Engineer: The target is a DUF3895 domain-containing protein from Bacillaceae.

Target sequence: MGQISFEDLFAEQAKEKRESTPTPLYKEILALIESEISSALEICECLIESGQVSNERYSSNKPKAYPKICSLLDEMVQQGNVIFIADKNKKDRIYRLNKK

Starting minibinder: SLYTMRPISNKEFGYDEGKSDKADPFLIESDKSNYYLVFDPEKNGRISINLFDDDRYPLRYIEFSKKRAEEFKRLALKDPEALIRAYNQ

A model of the two together, with the target as the first chain:
């Protein structure tokens, strides 16, 4: 009982995710992928324009939402709905719909 | 490999002071590679935690309650190697 580990924390979070419903943001990202927008950075810009994510940015001008959007895209890859294609010069992850 | 974790300034991480909420960034150093672990300011009772590689490329995003994020920080300071082993890259 005495120690909590990183594995314990991650397992707890995975349980929370498994028990939650898909967020509106998740659904919007999937819709953008279905419309053939493949760039995670472009997805961020679309969501900023629609007001669904904040327009806060790093000093490089990259949206602060970008890591969260990438995390959601990676969940979609894990679920088999999306395919990771490439990381364009380590600046923009590219994804596409997993067509069956 | 020996891992260390220490706080760094927002400027050292690359945040522009005065433009956004201040984060709490840390540098994780090892003989193989470096990482940044960044705790964003609390928003709605939750703290966003980002892991970056040495080029500040995002590797992992995690969101916890404030209490859980504080536990995460404490564990990472105690054993940053365990943290890196637990993340997939």
């Amino acid at each position: 009982m005495g120690q909590i580990s990183f594995e314990d924390l991650f397992a707890e979070q995975a349980k929370e995710k498994r028990e939650s419903t898909p967020t509106p943001l998740y659904k919007e990202i999937l819709a953008l992928i279905e419309s053939e927008i493949s760039s995670a950075l472009e997805i961020c810009e679309c969501l900023i324009e629609s007001g669904q994510v904040s327009n806060e940015r790093y000093s490089s001008n990259k949206p602060k939402a970008y890591p969260k959007i990438c995390s959601l895209l990676d969940e979609m890859v894990q679920q088999g709905n999306v395919i990771f294609i490439a990381d364009k010069n380590k600046k923009d992850r590219i994804y596409r719909l997993n067509k069956k | 490999s020996l891992y260390t974790m220490r706080p760094i300034s927002n400027k050292e991480f690359g945040y522009d002071e005065g433009k956004s909420d201040k984060a709490d960034p840390f540098l994780i150093e090892s003989d193989k590679s470096n990482y940044y672990l960044v705790f964003d300011p609390e928003k709605n009772g939750r703290i966003s935690i980002n892991l970056f590689d040495d080029d500040r490329y995002p590797l992992r995003y995690i969101e916890f309650s404030k209490k859980r994020a504080e536990e995460f920080k404490r564990l990472a300071l105690k054993d940053p190697e365990a943290l890196i082993r637990a993340y997939n890259q």

Analyst: All structures and binding effects here come from computation, not measurement.

Engineer: What does P58A+I62G do to the binder?

Analyst: It is predicted to bind worse, and cannot be placed reliably on the target. Loop residue P58 lay against target Y66 and P67, its backbone hydrogen-bonded to R93, while I62 in strand 5 met target F10. Both replacements remove nonpolar surface and add flexibility, so either could be responsible. The start remains the parent sequence.

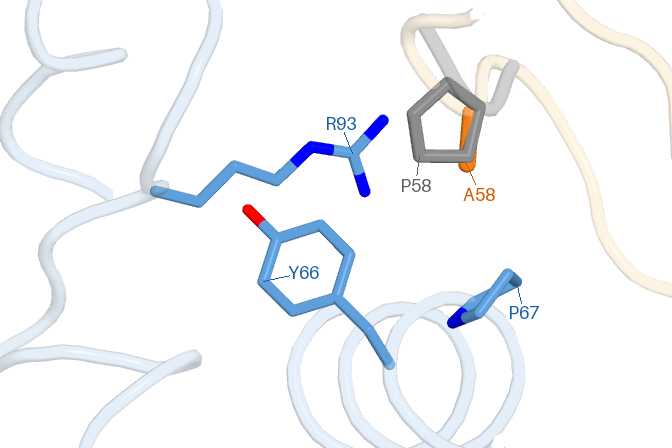
P58A, laid onto the earlier pose near target Y66, P67 and R93, with the old side chain gray, the new one orange and target residues blue. In every panel, a dashed line is a polar contact in that particular model; a bond that most other predictions lack is treated as absent in the text.

Engineer: And F64L+A86V?

Analyst: Computed binding is about level, so neither is kept. In strand 5, leucine only grazes target L9, which F64 packed against. In helix 2, valine keeps alanine's contact with target F10 and also reaches E7. A loss and a gain may cancel.

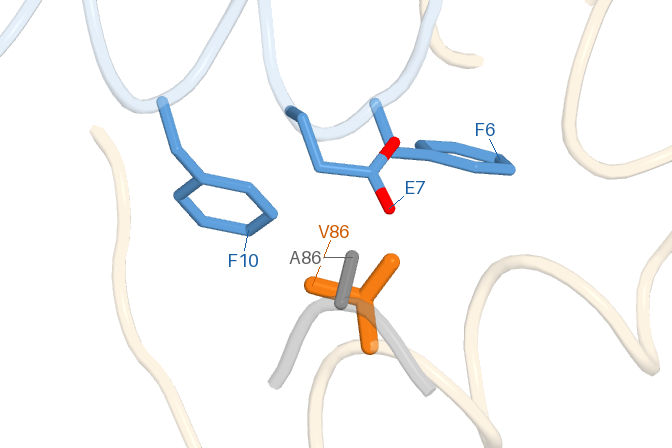
A86V beside target F6, E7 and F10.

Engineer: What about D21S+D40E?

Analyst: Computed binding goes up, and this becomes the parent sequence. Serine removes a loop charge near the like-charged target E56. In strand 3, D40 had no lasting contact, but the longer glutamate forms a salt bridge with target K64, though it also approaches E56. Either edit could help, despite binder D55 losing its bridge to target K90.

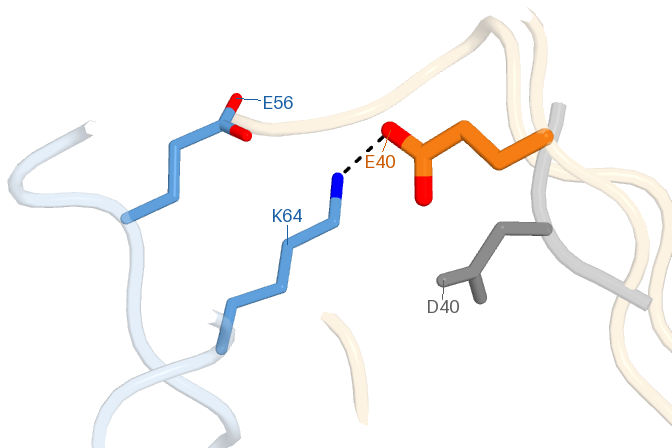
D40E with target E56 and K64.

Engineer: How does Y57F+I62T fare?

Analyst: It is a far poorer predicted binder, with no dependable pose, and is dropped. Loop residue Y57 hydrogen-bonded to target D87 and R93, which phenylalanine's side chain cannot do. Threonine puts a smaller, polar group where I62 touched target F10 and Q13. Both losses plausibly matter.

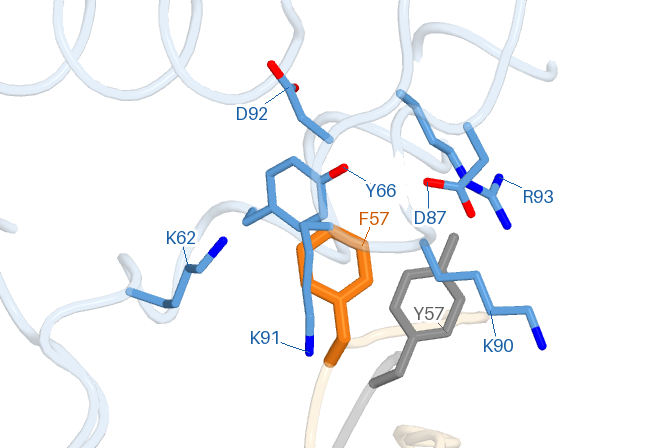
Y57F among target residues including D87, K90 and R93.

Engineer: What happens with Y15I+Y87L?

Analyst: The pair is predicted to strengthen binding greatly, and both join the parent sequence. In its loop, I15 contacts target Y58 and K64, just as tyrosine did. In helix 2, L87 settles against target F10, which tyrosine hardly reached, and binder D55 regains its bridge to K90. A closer nonpolar fit may help, but neither edit can be credited alone.

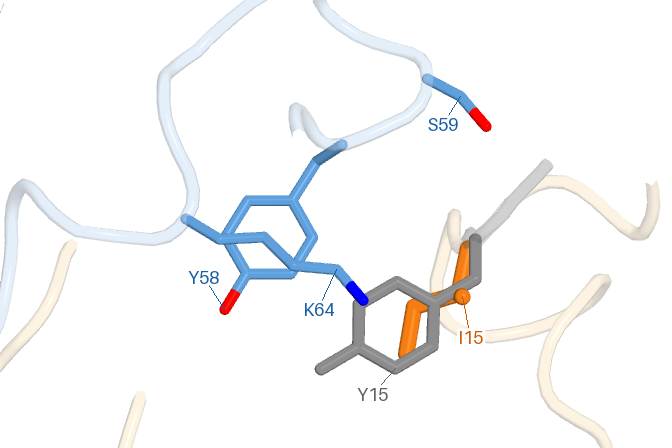
Y15I near target Y58, S59 and K64.

Engineer: What of L83E+L87F, both in helix 2?

Analyst: They are predicted to be tolerated, with no clear gain, and are not kept. Glutamate still rests on target F6, presumably through its carbon stem. F87 and binder A86 lose touch with target F10, while binder R68 gains a salt bridge to target E16, which may compensate.

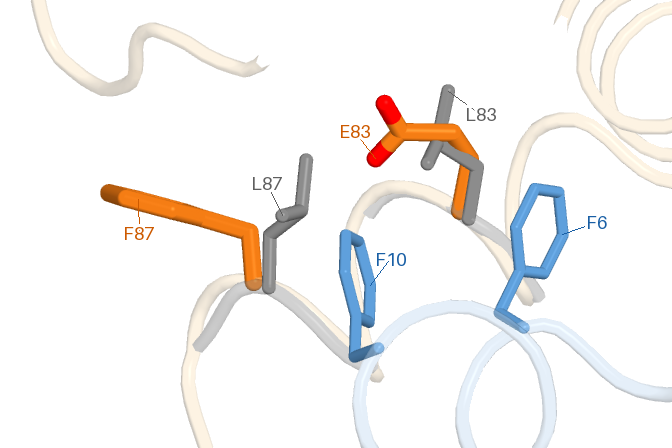
L83E and L87F beside target F6 and F10.

Engineer: And A86V+L87D in that helix?

Analyst: This is predicted to bind better and becomes the parent sequence. Valine again touches target E7 as well as F10, while aspartate gives up leucine's F10 contact and makes no stable new one. So packing at binder position 87 seems dispensable, which cautions against crediting it for the earlier gain. Valine may contribute, but it was also in the level round with F64L.

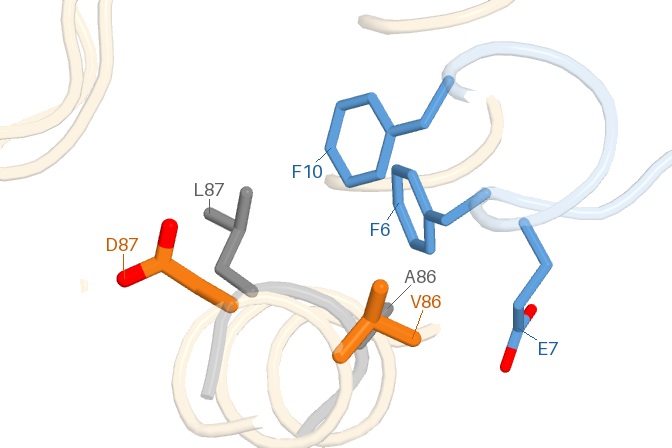
A86V and L87D with target F6, E7 and F10.

Engineer: What does R68H+A82I give?

Analyst: Computed binding goes down, so the parent sequence stands. In helix 1, the shorter, mostly neutral histidine trades arginine's salt bridge with target E12 for contact with L9. In helix 2, I82 touches target F6 as alanine did, but binder A76 loses F6 and V86 loses E7. Lost charge pairing or crowding could explain it.

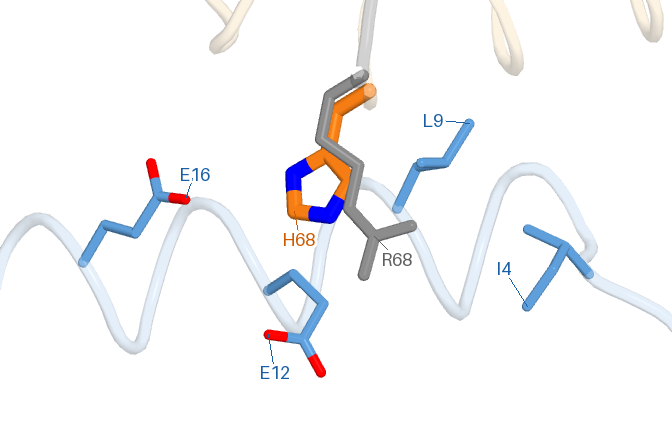
R68H near target L9, E12 and E16.

Engineer: How about I15T+F64L?

Analyst: That is predicted to weaken binding and is set aside. Threonine keeps target Y58 but loses K64, whose carbon stem may suit a larger, less polar neighbor. Binder F64 covered target L9 and Q13, whereas leucine again just brushes L9. Both edits thin the packing.

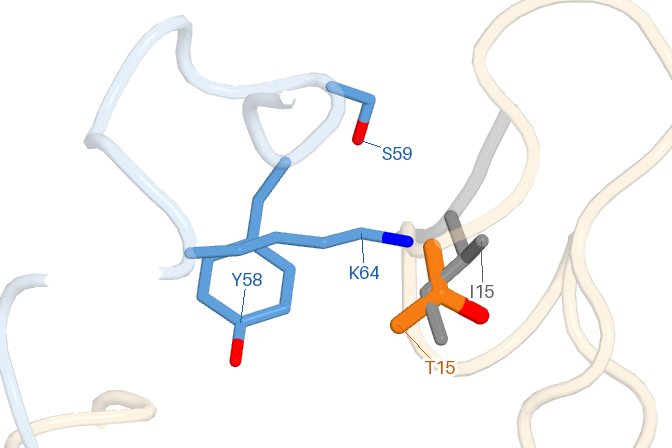
I15T with target Y58, S59 and K64.

Engineer: What comes of Y61L+A76V?

Analyst: A poorer predicted binder, which is not kept. In strand 5, Y61 spanned target P67, K68 and S71. Leucine misses P67, and prolines often favor an aromatic face. In helix 1, V76 retains alanine's contact with target F6. Binder E40 also loses its bridge to K64, and F52 its contact with Y58, suggesting a wider shift.

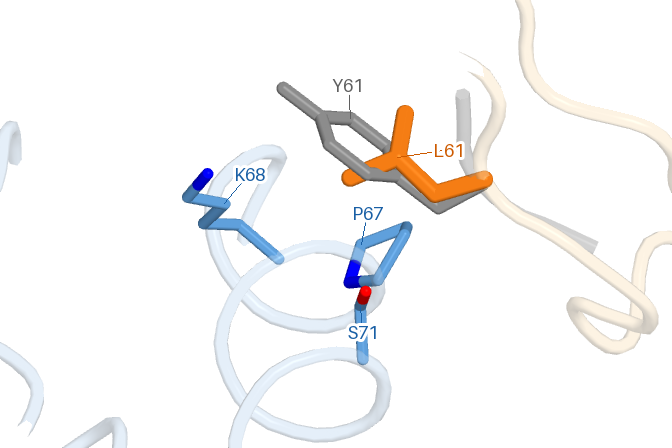
Y61L beside target P67, K68 and S71.

Engineer: And E40Q+F52L?

Analyst: Computed binding falls sharply, no trustworthy pose emerges, and the parent sequence stays. Glutamine lacks the charge that paired E40 with target K64. Leucine removes the strand 4 ring that lay against target Y58 and P67. Their separate costs are unknown.

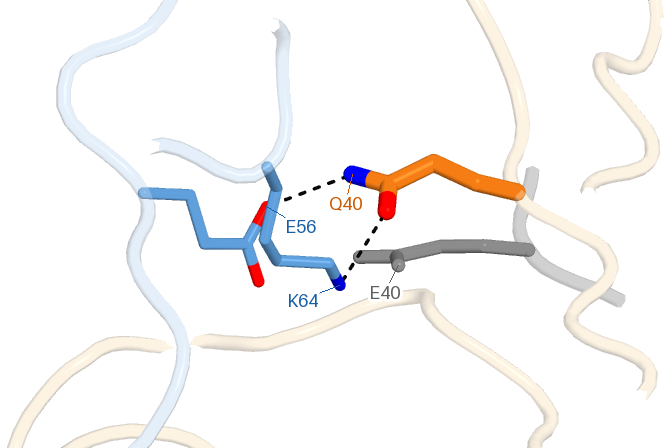
E40Q near target E56 and K64.

Engineer: What about I62Y+E63D, neighbors in strand 5?

Analyst: They are predicted to be damaging and are dropped. Tyrosine still meets target F10, but binder R60 loses F10 and A76 loses F6, perhaps through crowding. Aspartate preserves the backbone hydrogen bond to target Q13, yet loses glutamate's salt bridge with K68, probably for lack of reach.

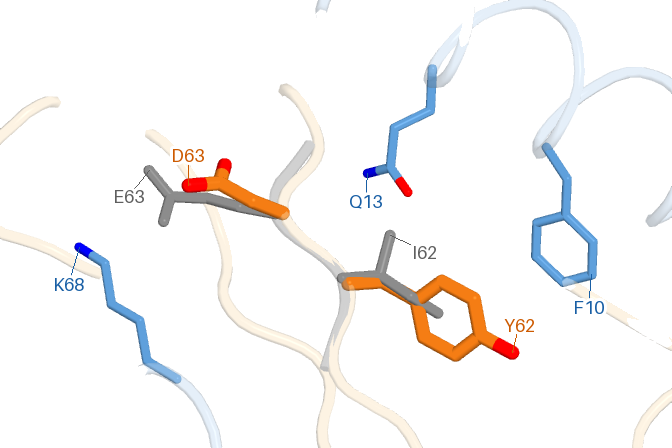
I62Y and E63D with target F10, Q13 and K68.

Engineer: How does G14Y+R60F turn out?

Analyst: It is predicted to bind much worse, with its placement uncertain, so nothing carries forward. The loop backbone at G14 hydrogen-bonded to target S59, a close approach that may leave no room for tyrosine. In strand 5, R60 rested against target F10, and a rigid ring may not substitute for its flexible, charged chain.

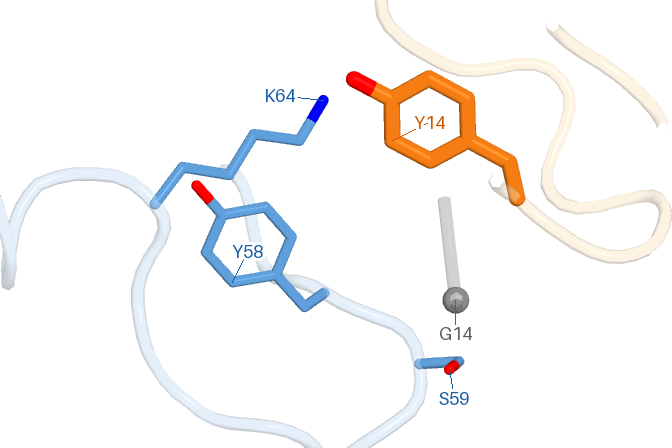
G14Y near target Y58, S59 and K64.

Engineer: What is the effect of N50E+A76V?

Analyst: Computed binding drops steeply, leaving no reliable pose, and both are discarded. N50 in strand 4 touched target P67, where a charge may be hard to bury. A76 sat against target F6. Valine there has now appeared in both this decline and the Y61L round, so glutamate cannot take all the blame.

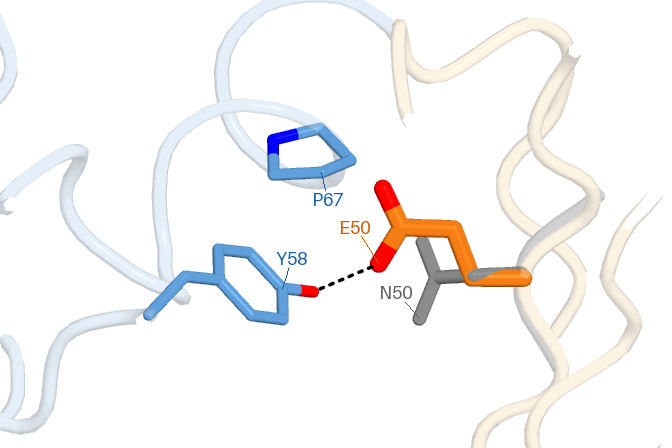
N50E beside target Y58 and P67.

Engineer: And D55W+E63H?

Analyst: The pair is predicted to be severely damaging, gives no settled pose, and is not kept. Loop residue D55 formed a salt bridge with target K90, and E63 with target K68. Neither replacement offers these lysines a negative charge, and tryptophan adds considerable bulk.

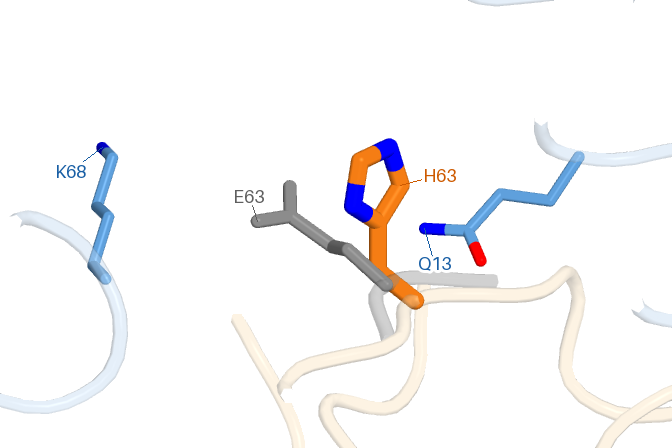
E63H with target Q13 and K68.

Engineer: What happens with E40Q+L75Q?

Analyst: It is predicted to weaken binding greatly, and is dropped. Q40 loses the bridge to target K64. In helix 1, L75 covered target I4, S5 and F6, but glutamine keeps only I4 and hydrogen-bonds to the backbone of G2. Target F6 now meets binder L37, I49 and L51, while binder N50, F52 and D55 lose contacts, suggesting a rearranged interface.

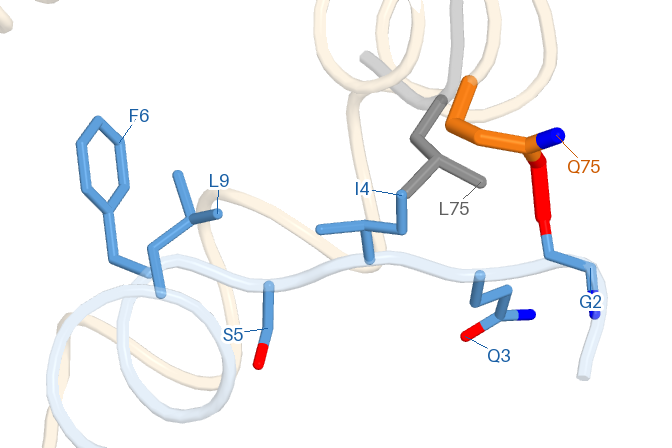
L75Q among target G2, I4, S5 and F6.

Engineer: Which design is best overall?

Analyst: The one from the A86V+L87D round. Relative to the start it carries Y15I+D21S+D40E+A86V+Y87D, and it is a far better predicted binder, with a confidently modelled interface.

Final sequence: SLYTMRPISNKEFGIDEGKSSKADPFLIESDKSNYYLVFEPEKNGRISINLFDDDRYPLRYIEFSKKRAEEFKRLALKDPEALIRVDNQ

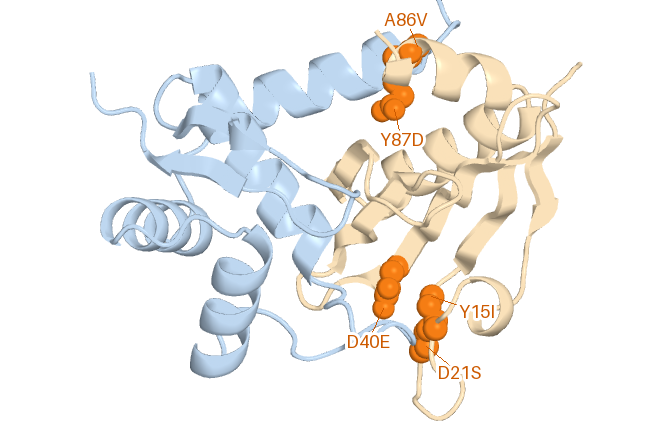
The final complex, with the target pale blue, the binder pale orange and side chains that differ from the start as orange spheres.

Engineer: So what does this target want from a binder?

Analyst: The edits came in pairs, so individual preferences are inferred. The predictions favor a nonpolar cradle for target F6, L9 and F10, built from binder I62, F64, F72, L75 and V86, with small alanines at 76 and 82. They favor aromatic F52 and Y61 around target P67, with N50 and P58 alongside, and Y57's hydroxyl toward target D87 and R93. Near target Y58 and S59, they favor binder G14 and a branched, nonpolar I15.

They also favor complementary charges: binder E40, D55 and E63 facing target K64, K90 and K68, and binder R68 facing target E12. Binder positions 83 and 87 appear more forgiving. The predictions argue against shortening or neutralizing those charged partners, making positions 62 or 75 polar, replacing the interface aromatics with leucine, and adding bulk at 14, 76 or 82.